Antibody variants against a GrxA family glutaredoxin

A phenylalanine lying beside a valine, between two cysteines, is the most distinctive residue of the binding site on this GrxA family glutaredoxin. The binder is an antibody Fv. All structures and binding effects described here are computed predictions, and none has been measured.

Target sequence: MKVVIYGKDQCVFCKRAKQLVEERDVDNEYIDIIETGLGKEGLEKIVGGPVTSVPQIFVDDVHVGGYTDLVSYLNKPNKPEVEE

Starting design: VH: EVQLVESGGGLVQPGGSLRLSCAASGFTFSDYDMNWVRQAPGKGLEWVGEILKGLYSVTTHYAESVKGRFTISRDDSKNSLYLQMNSLKTEDTAVYYCARIDQWDDFEENGAGGLDPWGQGTTVTVSS VL: DIVMTQTPLSLSVTPGQPASISCKSSQSLLLGSDYAVLNWVLQKPGQSPQRLIYEASNRDSGVPDRFSGSGSGTDFTLKISRVEAEDVGVYYCMQYLFGVTFGQGTKLEIK

Structure prediction before any mutation:
Amino acid sequence: MKVVIYGKDQCVFCKRAKQLVEERDVDNEYIDIIETGLGKEGLEKIVGGPVTSVPQIFVDDVHVGGYTDLVSYLNKPNKPEVEE
Amino acid sequence: EVQLVESGGGLVQPGGSLRLSCAASGFTFSDYDMNWVRQAPGKGLEWVGEILKGLYSVTTHYAESVKGRFTISRDDSKNSLYLQMNSLKTEDTAVYYCARIDQWDDFEENGAGGLDPWGQGTTVTVSS
Amino acid sequence: DIVMTQTPLSLSVTPGQPASISCKSSQSLLLGSDYAVLNWVLQKPGQSPQRLIYEASNRDSGVPDRFSGSGSGTDFTLKISRVEAEDVGVYYCMQYLFGVTFGQGTKLEIK
Repeated sequence: MKVVIYGKDQCVFCKRAKQLVEERDVDNEYIDIIETGLGKEGLEKIVGGPVTSVPQIFVDDVHVGGYTDLVSYLNKPNKPEVEE
Repeated sequence: EVQLVESGGGLVQPGGSLRLSCAASGFTFSDYDMNWVRQAPGKGLEWVGEILKGLYSVTTHYAESVKGRFTISRDDSKNSLYLQMNSLKTEDTAVYYCARIDQWDDFEENGAGGLDPWGQGTTVTVSS
Repeated sequence: DIVMTQTPLSLSVTPGQPASISCKSSQSLLLGSDYAVLNWVLQKPGQSPQRLIYEASNRDSGVPDRFSGSGSGTDFTLKISRVEAEDVGVYYCMQYLFGVTFGQGTKLEIK
């Protein structure tokens, strides 16, 4: 599992998302949309639709939404064990 | 203008239940996270809990003192926030405030922040 | 949980004199390099709380210039350069970075 967080500096939920994945010891990457020059337009291309807020979060390349949606995703019941 | 008005307070016996409402106006309610904060007589402010907006889901968080007894809900179509209080204790006696998390547009404005505005409060008295 | 500690808890001030209130958080409240997720809230007698300062140092609309907030990371200060009778009430610091927690409050009275 790898979590990618698109965010910016002045964003409480971006920091909450980053701390959550670090506390859960999940492989993660944080991408600052202002510093990288992506901005809203670049993020909309990545999401594949309109975006009005940050963070925008992907788990294993699937868009899960924002901070609230990440919390819900990570609190799901146990994954099946890896077999065959 | 932006306003929050709480209602539903009253006198209730220990072990009882009560439902508080907070009516919002002057802003797009569905765009904001909402909070309940309480103040016991002669005491300081105590956070009760929050309900966040979500793209696909709804998330709530509660203070330990109320977890399992209180439930926060929202109805965005009615611009309303609710606090269902069950198994009430005398320690729950307080003025209850709803408050908005003042959010900024992450793409267009640098934020203001914190709890603004606050409602005028509704009083809950838990007494035998 | 982030613990917010205010000092002093009570302050009695002669009108026209300065006042200073300290707030310490158990964890850093910084976002990025410059933003602190710290409010100062005032509750005047008989009124609901109202935001006074946001992001540690920004005065809310209508707040007089004699109020100033400062600090970064874990240490924050609210100063009133010249206390007036209308400034009486209880001052709370609060953080909203991880959940919401309040300091104990500082009651300001006129001597």

Numbering is sequential along each chain and follows no antibody scheme. Binder residues are labelled heavy or light, and all others belong to the target. In the starting model, CDR-H2 lies against the helix running from Tyr67, heavy Phe107 of CDR-H3 sits among Ile33, Lys40 and the loop from Val51 to Val54, and the light chain covers much of the stretch from Gln10 to Gln19.

With threonine in place of heavy Leu55, the modelled complex seems about as tightly bound as the start. This CDR-H2 leucine only grazes Asp69, and the threonine variant cannot be placed reliably enough to compare contacts. Leucine stays.

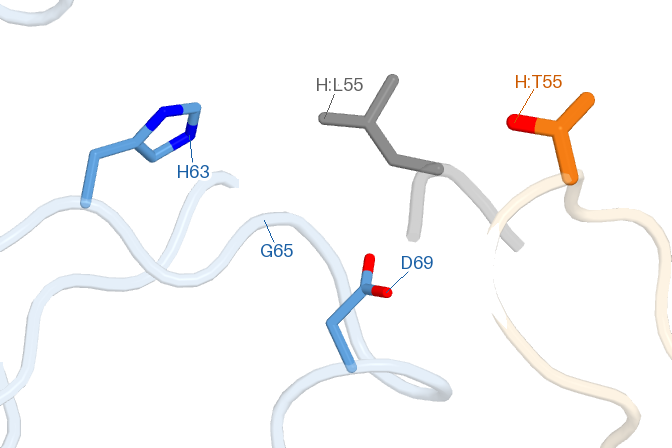
Threonine (orange) in place of heavy Leu55 (gray), overlaid on the earlier pose, with target His63, Gly65 and Asp69 (blue). These views use one predicted model apiece and draw its polar contacts as dashes; a bond that most other predictions lack is treated as absent in the text.

The next step puts tyrosine in place of heavy Ala112, and predicted binding is greatly enhanced. The CDR-H3 alanine has no lasting contact, whereas the ring reaches Val12 and Phe13, probably burying their nonpolar surface. Heavy Glu50 also gains a salt bridge to Arg16, and a backbone hydrogen bond to Lys8 passes from heavy Asp106 to heavy Phe107. This becomes the best design so far.

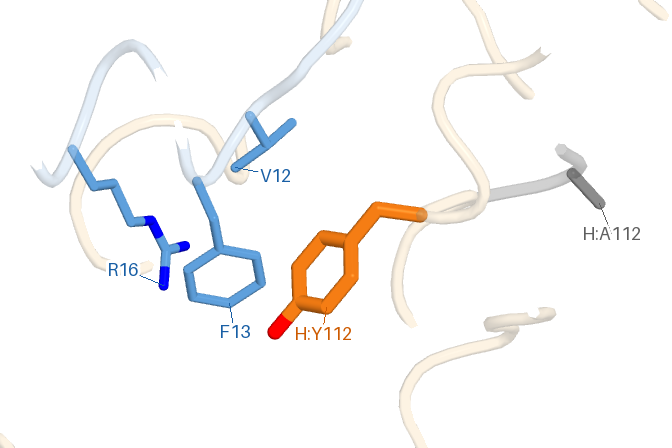
Tyrosine in place of heavy Ala112, with the earlier binder overlaid on the new pose beside Val12, Phe13 and Arg16.

Introducing glutamate in place of heavy Tyr112 is predicted to loosen the grip on the target sharply. The packing against Val12 and Phe13 disappears, as does the salt bridge from heavy Glu50, although heavy Asp105 gains a backbone bond with Val54. Glutamate finds no stable partner, and its charge presumably suits this nonpolar patch poorly. Tyrosine is retained.

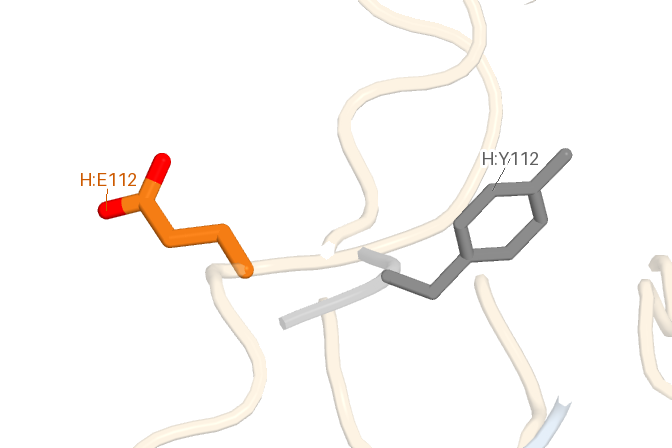
Glutamate in place of heavy Tyr112, with the earlier binder overlaid on the new pose.

With glutamine in place of heavy Asp106, the computed complex seems far more loosely bound. The CDR-H3 aspartate only brushes Lys8, and glutamine adds equally faint contacts from Thr52 to Val54, while heavy Leu52 leaves Thr68. These small changes do not account for so large a loss. Aspartate stays.

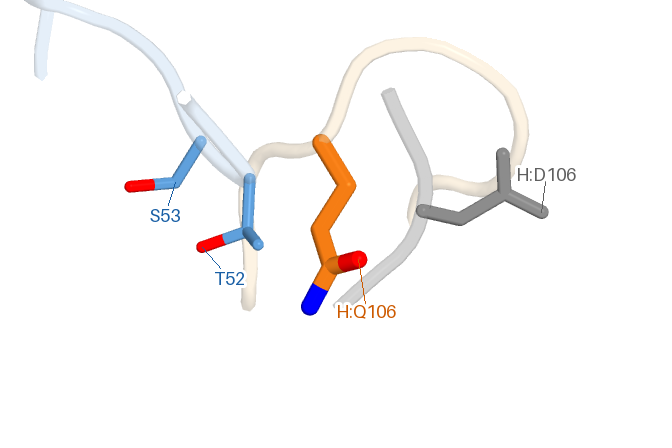
Glutamine in place of heavy Asp106, with Thr52 and Ser53.

In the variant with leucine in place of heavy Tyr112, predicted binding is much diminished. Leucine rests against Gln10 instead of Val12 and Phe13, and the heavy Glu50 salt bridge is lost. New CDR-H3 contacts with Lys8 and Val12 do not compensate. Hydrophobicity alone appears insufficient in this design, and the longer, flatter tyrosine is kept.

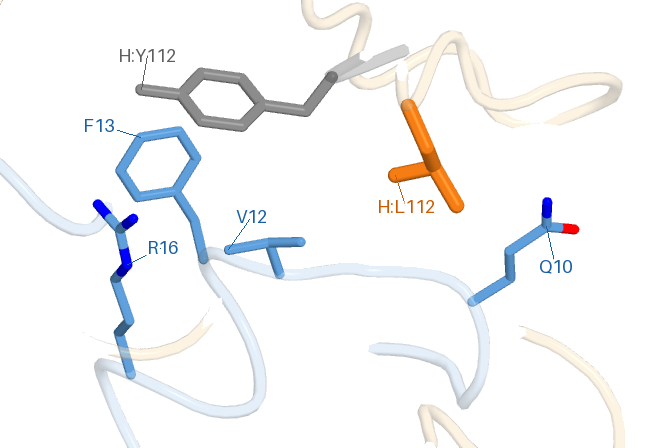
Leucine in place of heavy Tyr112, with Gln10, Val12, Phe13 and Arg16.

Putting aspartate in place of heavy Tyr112 greatly loosens the modelled grip. The short, charged side chain makes no persistent contact, giving up the ring's packing on Val12 and Phe13, and heavy Glu50 again parts from Arg16. The substitution is set aside.

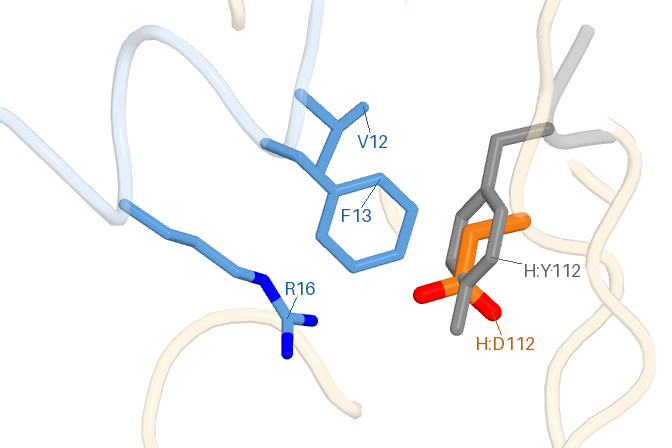
Aspartate in place of heavy Tyr112, with Val12, Phe13 and Arg16.

With tyrosine in place of light Leu97, the complex is predicted to be far more loosely bound. This CDR-L3 leucine lies against Val12 and Lys15 while its backbone hydrogen-bonds to Arg16. A bulkier ring may not fit there, but the variant has no dependable pose to confirm this. Leucine remains.

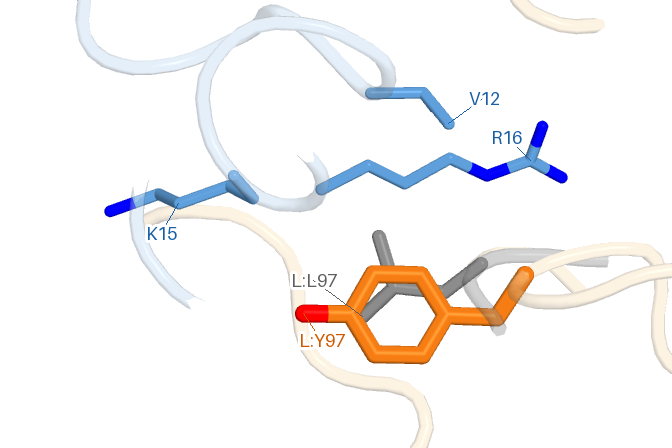
Tyrosine in place of light Leu97, with Val12, Lys15 and Arg16.

The following step has proline in place of heavy Trp104, and computed binding is greatly diminished. The tryptophan has no consistent contact with the target, and the variant's placement is uncertain, so contacts offer no explanation. Proline restricts the backbone and might distort CDR-H3. Tryptophan is kept.

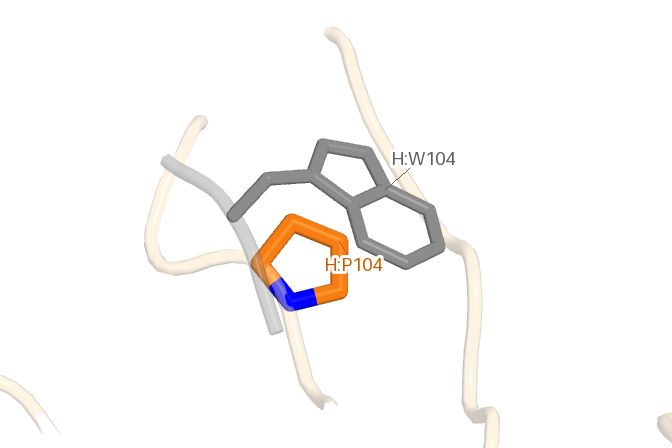
Proline in place of heavy Trp104.

Grafting in tyrosine in place of light Phe98 is expected to loosen the grip severely. The CDR-L3 phenylalanine lies across Lys15, Arg16 and Gln19, whereas tyrosine loses Arg16. The heavy Glu50 salt bridge and the contact of heavy Tyr112 with Phe13 also go, although CDR-H2 gains bonds to Asp69. The added hydroxyl may shift how the Fv sits, and phenylalanine stays.

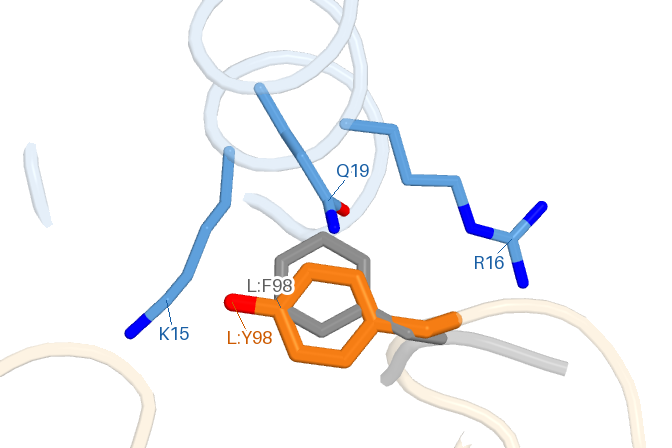
Tyrosine in place of light Phe98, with Lys15, Arg16 and Gln19.

With isoleucine in place of light Leu31, the modelled complex seems much more loosely bound. Both isomers meet Gln10, Val12 and Lys15 from CDR-L1, but only leucine reaches Cys11. Since their size and hydrophobicity are alike, the position of the branch probably matters. Leucine is retained.

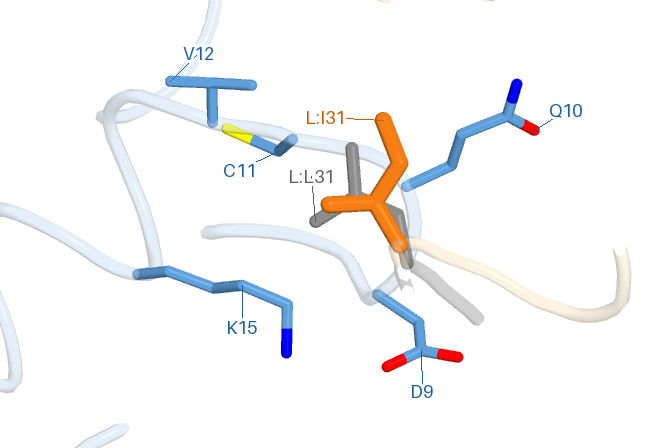
Isoleucine in place of light Leu31, with Asp9, Gln10, Cys11, Val12 and Lys15.

For isoleucine in place of heavy Lys53, predicted binding is enhanced. Either residue merely skims Thr68, so the benefit may come from resettling CDR-H2. Heavy Leu55 now meets Gly65 and bonds to Asp69 through its backbone, and heavy Tyr56 lies against Val64. The gain comes despite loss of the heavy Glu50 salt bridge and of heavy Leu52's contacts with Phe13 and Tyr67. Heavy Ile53 is carried forward with heavy Tyr112.

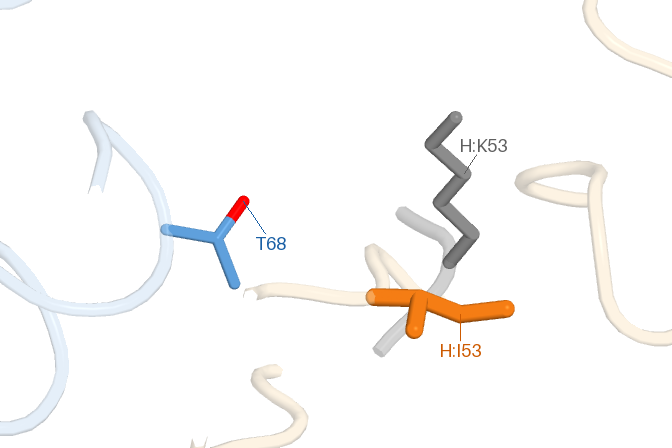
Isoleucine in place of heavy Lys53, with Thr68.

Introducing glutamine in place of heavy Phe107 leaves the predicted grip about unchanged. Glutamine keeps the packing against Ile33, Lys40, Val51 and Thr52 but gives up Leu43, Ser53, Val54 and the bond to Lys8, while heavy Asp105 loses packing on Val12 and Phe13. A new hydrogen bond from the glutamine to the Val51 backbone may offset these losses. Phenylalanine remains.

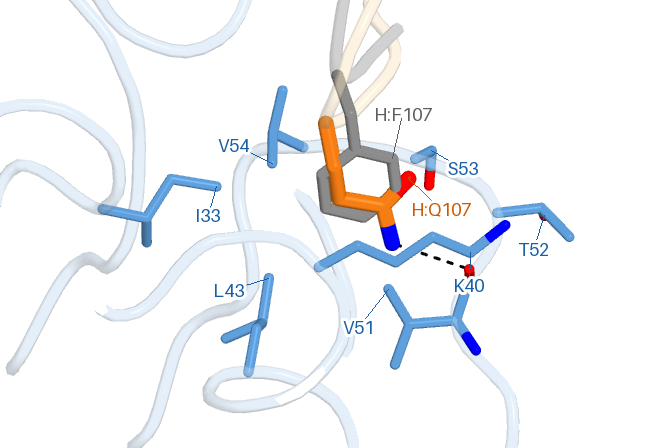
Glutamine in place of heavy Phe107, with Ile33, Lys40, Leu43 and Val51 to Val54.

With tyrosine in place of heavy Gly54, the computed complex seems far more loosely bound. Glycine scarcely meets Thr68 and Asp69. Tyrosine presses against Thr68, and heavy Leu52 regains Tyr67, but the contacts of heavy Leu55 and heavy Tyr56 that arrived with heavy Ile53 are lost. A side chain here seems to displace its neighbours, and glycine stays.

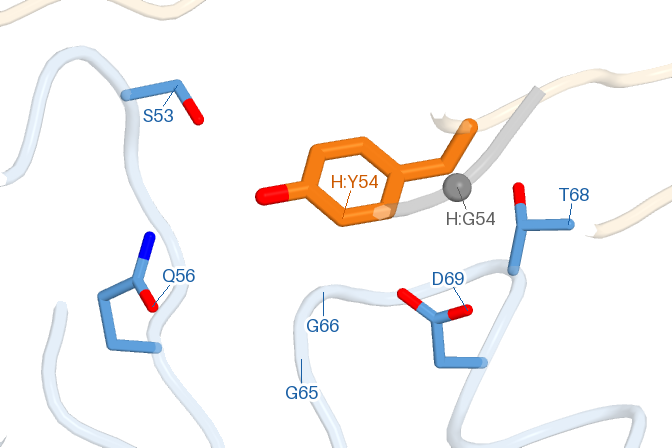
Tyrosine in place of heavy Gly54, with Ser53, Gln56, Gly65, Gly66, Thr68 and Asp69.

The next step puts isoleucine in place of heavy Gln103, and modelled binding is enhanced. The polar CDR-H3 glutamine only brushes Val12, Phe13 and Arg16. Isoleucine settles against Val12 and Phe13, a nonpolar match that plausibly outweighs the lost contacts of heavy Asp105 with Phe13 and light Val37 with Val12. Heavy Ile103 joins the best design so far.

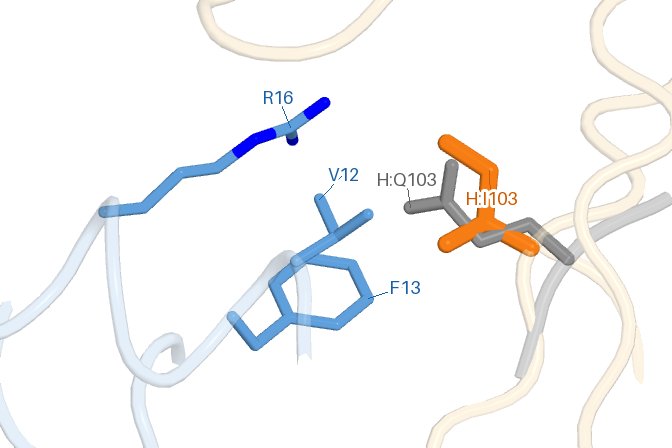
Isoleucine in place of heavy Gln103, with Val12, Phe13 and Arg16.

Grafting in proline in place of heavy Tyr112 leaves the computed grip essentially unchanged. Tyrosine here touches Val12 and hydrogen-bonds to the Gln10 backbone, whereas proline makes no sustained contact. Light Val37 regains Val12, and heavy Asp105 trades Cys11 and Val12 for Ser53. The ring may matter less now that heavy Ile103 covers the patch, though proline is untested in the earlier background. Tyrosine is kept.

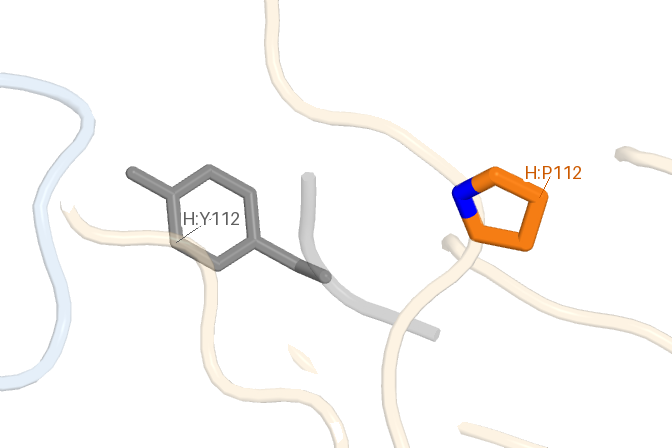
Proline in place of heavy Tyr112, with the earlier binder overlaid on the new pose.

With threonine in place of heavy Leu55, now in the best design so far, the modelled complex again seems about as tightly bound. Both residues bond to Asp69 through the backbone, which would explain why the side chain matters little. Leucine remains.

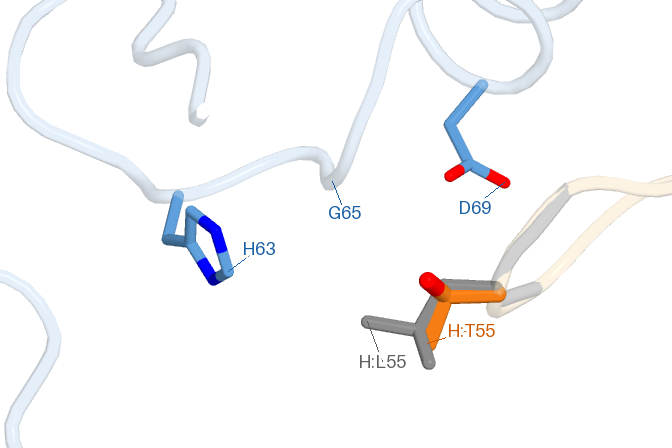
Threonine in place of heavy Leu55, with His63, Gly65 and Asp69.

Putting glutamate in place of heavy Gly54 loosens the predicted grip. Unlike glycine, glutamate fits closely against Gly66, Thr68 and Asp69, but it brings its negative charge near that of Asp69. Heavy Ser57 gains packing, while heavy Leu55 loses its bond to Asp69, as it does with tyrosine here. Loop displacement and repulsion may both contribute, and glycine is retained.

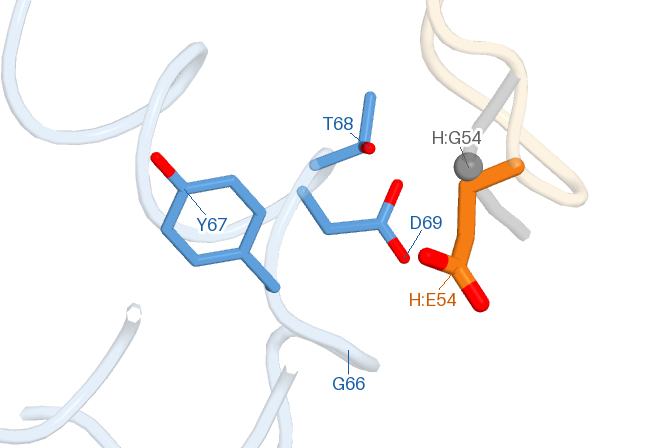
Glutamate in place of heavy Gly54, with Gly66, Tyr67, Thr68 and Asp69.

For leucine in place of heavy Ile53, predicted binding is roughly preserved. Each isomer makes only a glancing contact with Thr68, and heavy Tyr56 loses its packing against Asp69 at no evident cost. Branching seems unimportant here, and isoleucine stays.

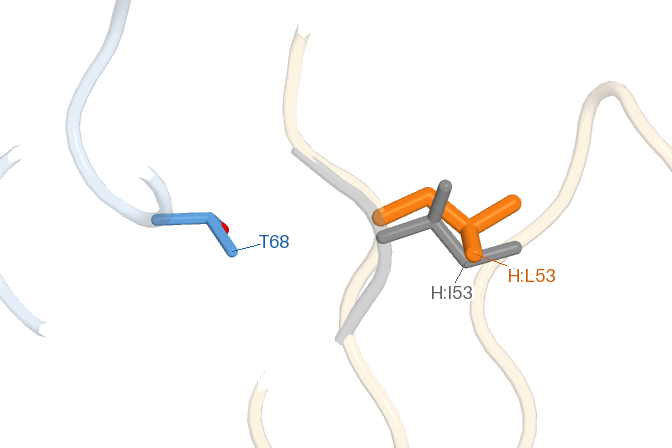
Leucine in place of heavy Ile53, with Thr68.

The best design overall carries heavy Ile53, heavy Ile103 and heavy Tyr112, with the light chain unchanged. It is predicted to bind far better than the start, and its interface is modelled with confidence.

Final design: VH: EVQLVESGGGLVQPGGSLRLSCAASGFTFSDYDMNWVRQAPGKGLEWVGEILIGLYSVTTHYAESVKGRFTISRDDSKNSLYLQMNSLKTEDTAVYYCARIDIWDDFEENGYGGLDPWGQGTTVTVSS VL: DIVMTQTPLSLSVTPGQPASISCKSSQSLLLGSDYAVLNWVLQKPGQSPQRLIYEASNRDSGVPDRFSGSGSGTDFTLKISRVEAEDVGVYYCMQYLFGVTFGQGTKLEIK

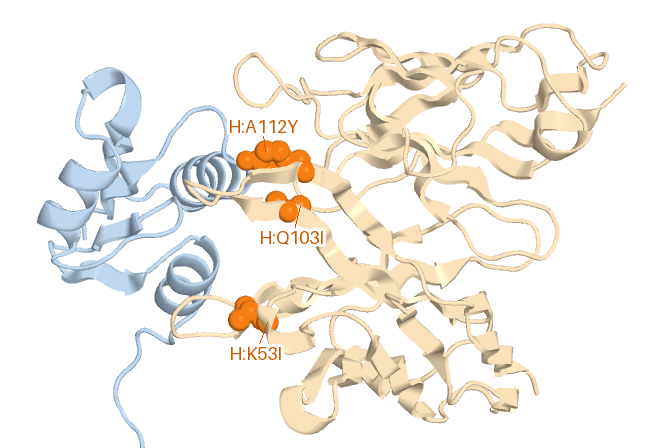
The final complex, with the target pale blue, the binder pale orange and side chains that differ from the start as orange spheres.

The predictions favor a binder that covers Val12 and Phe13 with nonpolar side chains. In the final model heavy Ile103 meets both, heavy Tyr112 meets Val12, and heavy Asp105 hydrogen-bonds to the backbone of both. Before heavy Ile103 is present, acidic residues or leucine in place of heavy Tyr112 are costly, while proline is tolerated afterwards. Along the same stretch, from Gln10 to Gln19, the models prefer the shapes of light Leu31, light Leu97 and light Phe98, and even conservative substitutions can cost much of the predicted binding.

The surface around Ile33, Lys40 and Val51 accepts either the ring of heavy Phe107 or a hydrogen-bonding glutamine. Near Thr68 and Asp69, the predictions favor isoleucine or leucine over lysine at heavy position 53, glycine at heavy 54, and a backbone bond from heavy 55, which leucine and threonine both supply. They disfavor bulk or negative charge at heavy 54, proline in place of heavy Trp104 and glutamine in place of heavy Asp106, so a residue with little direct contact is not necessarily free to change.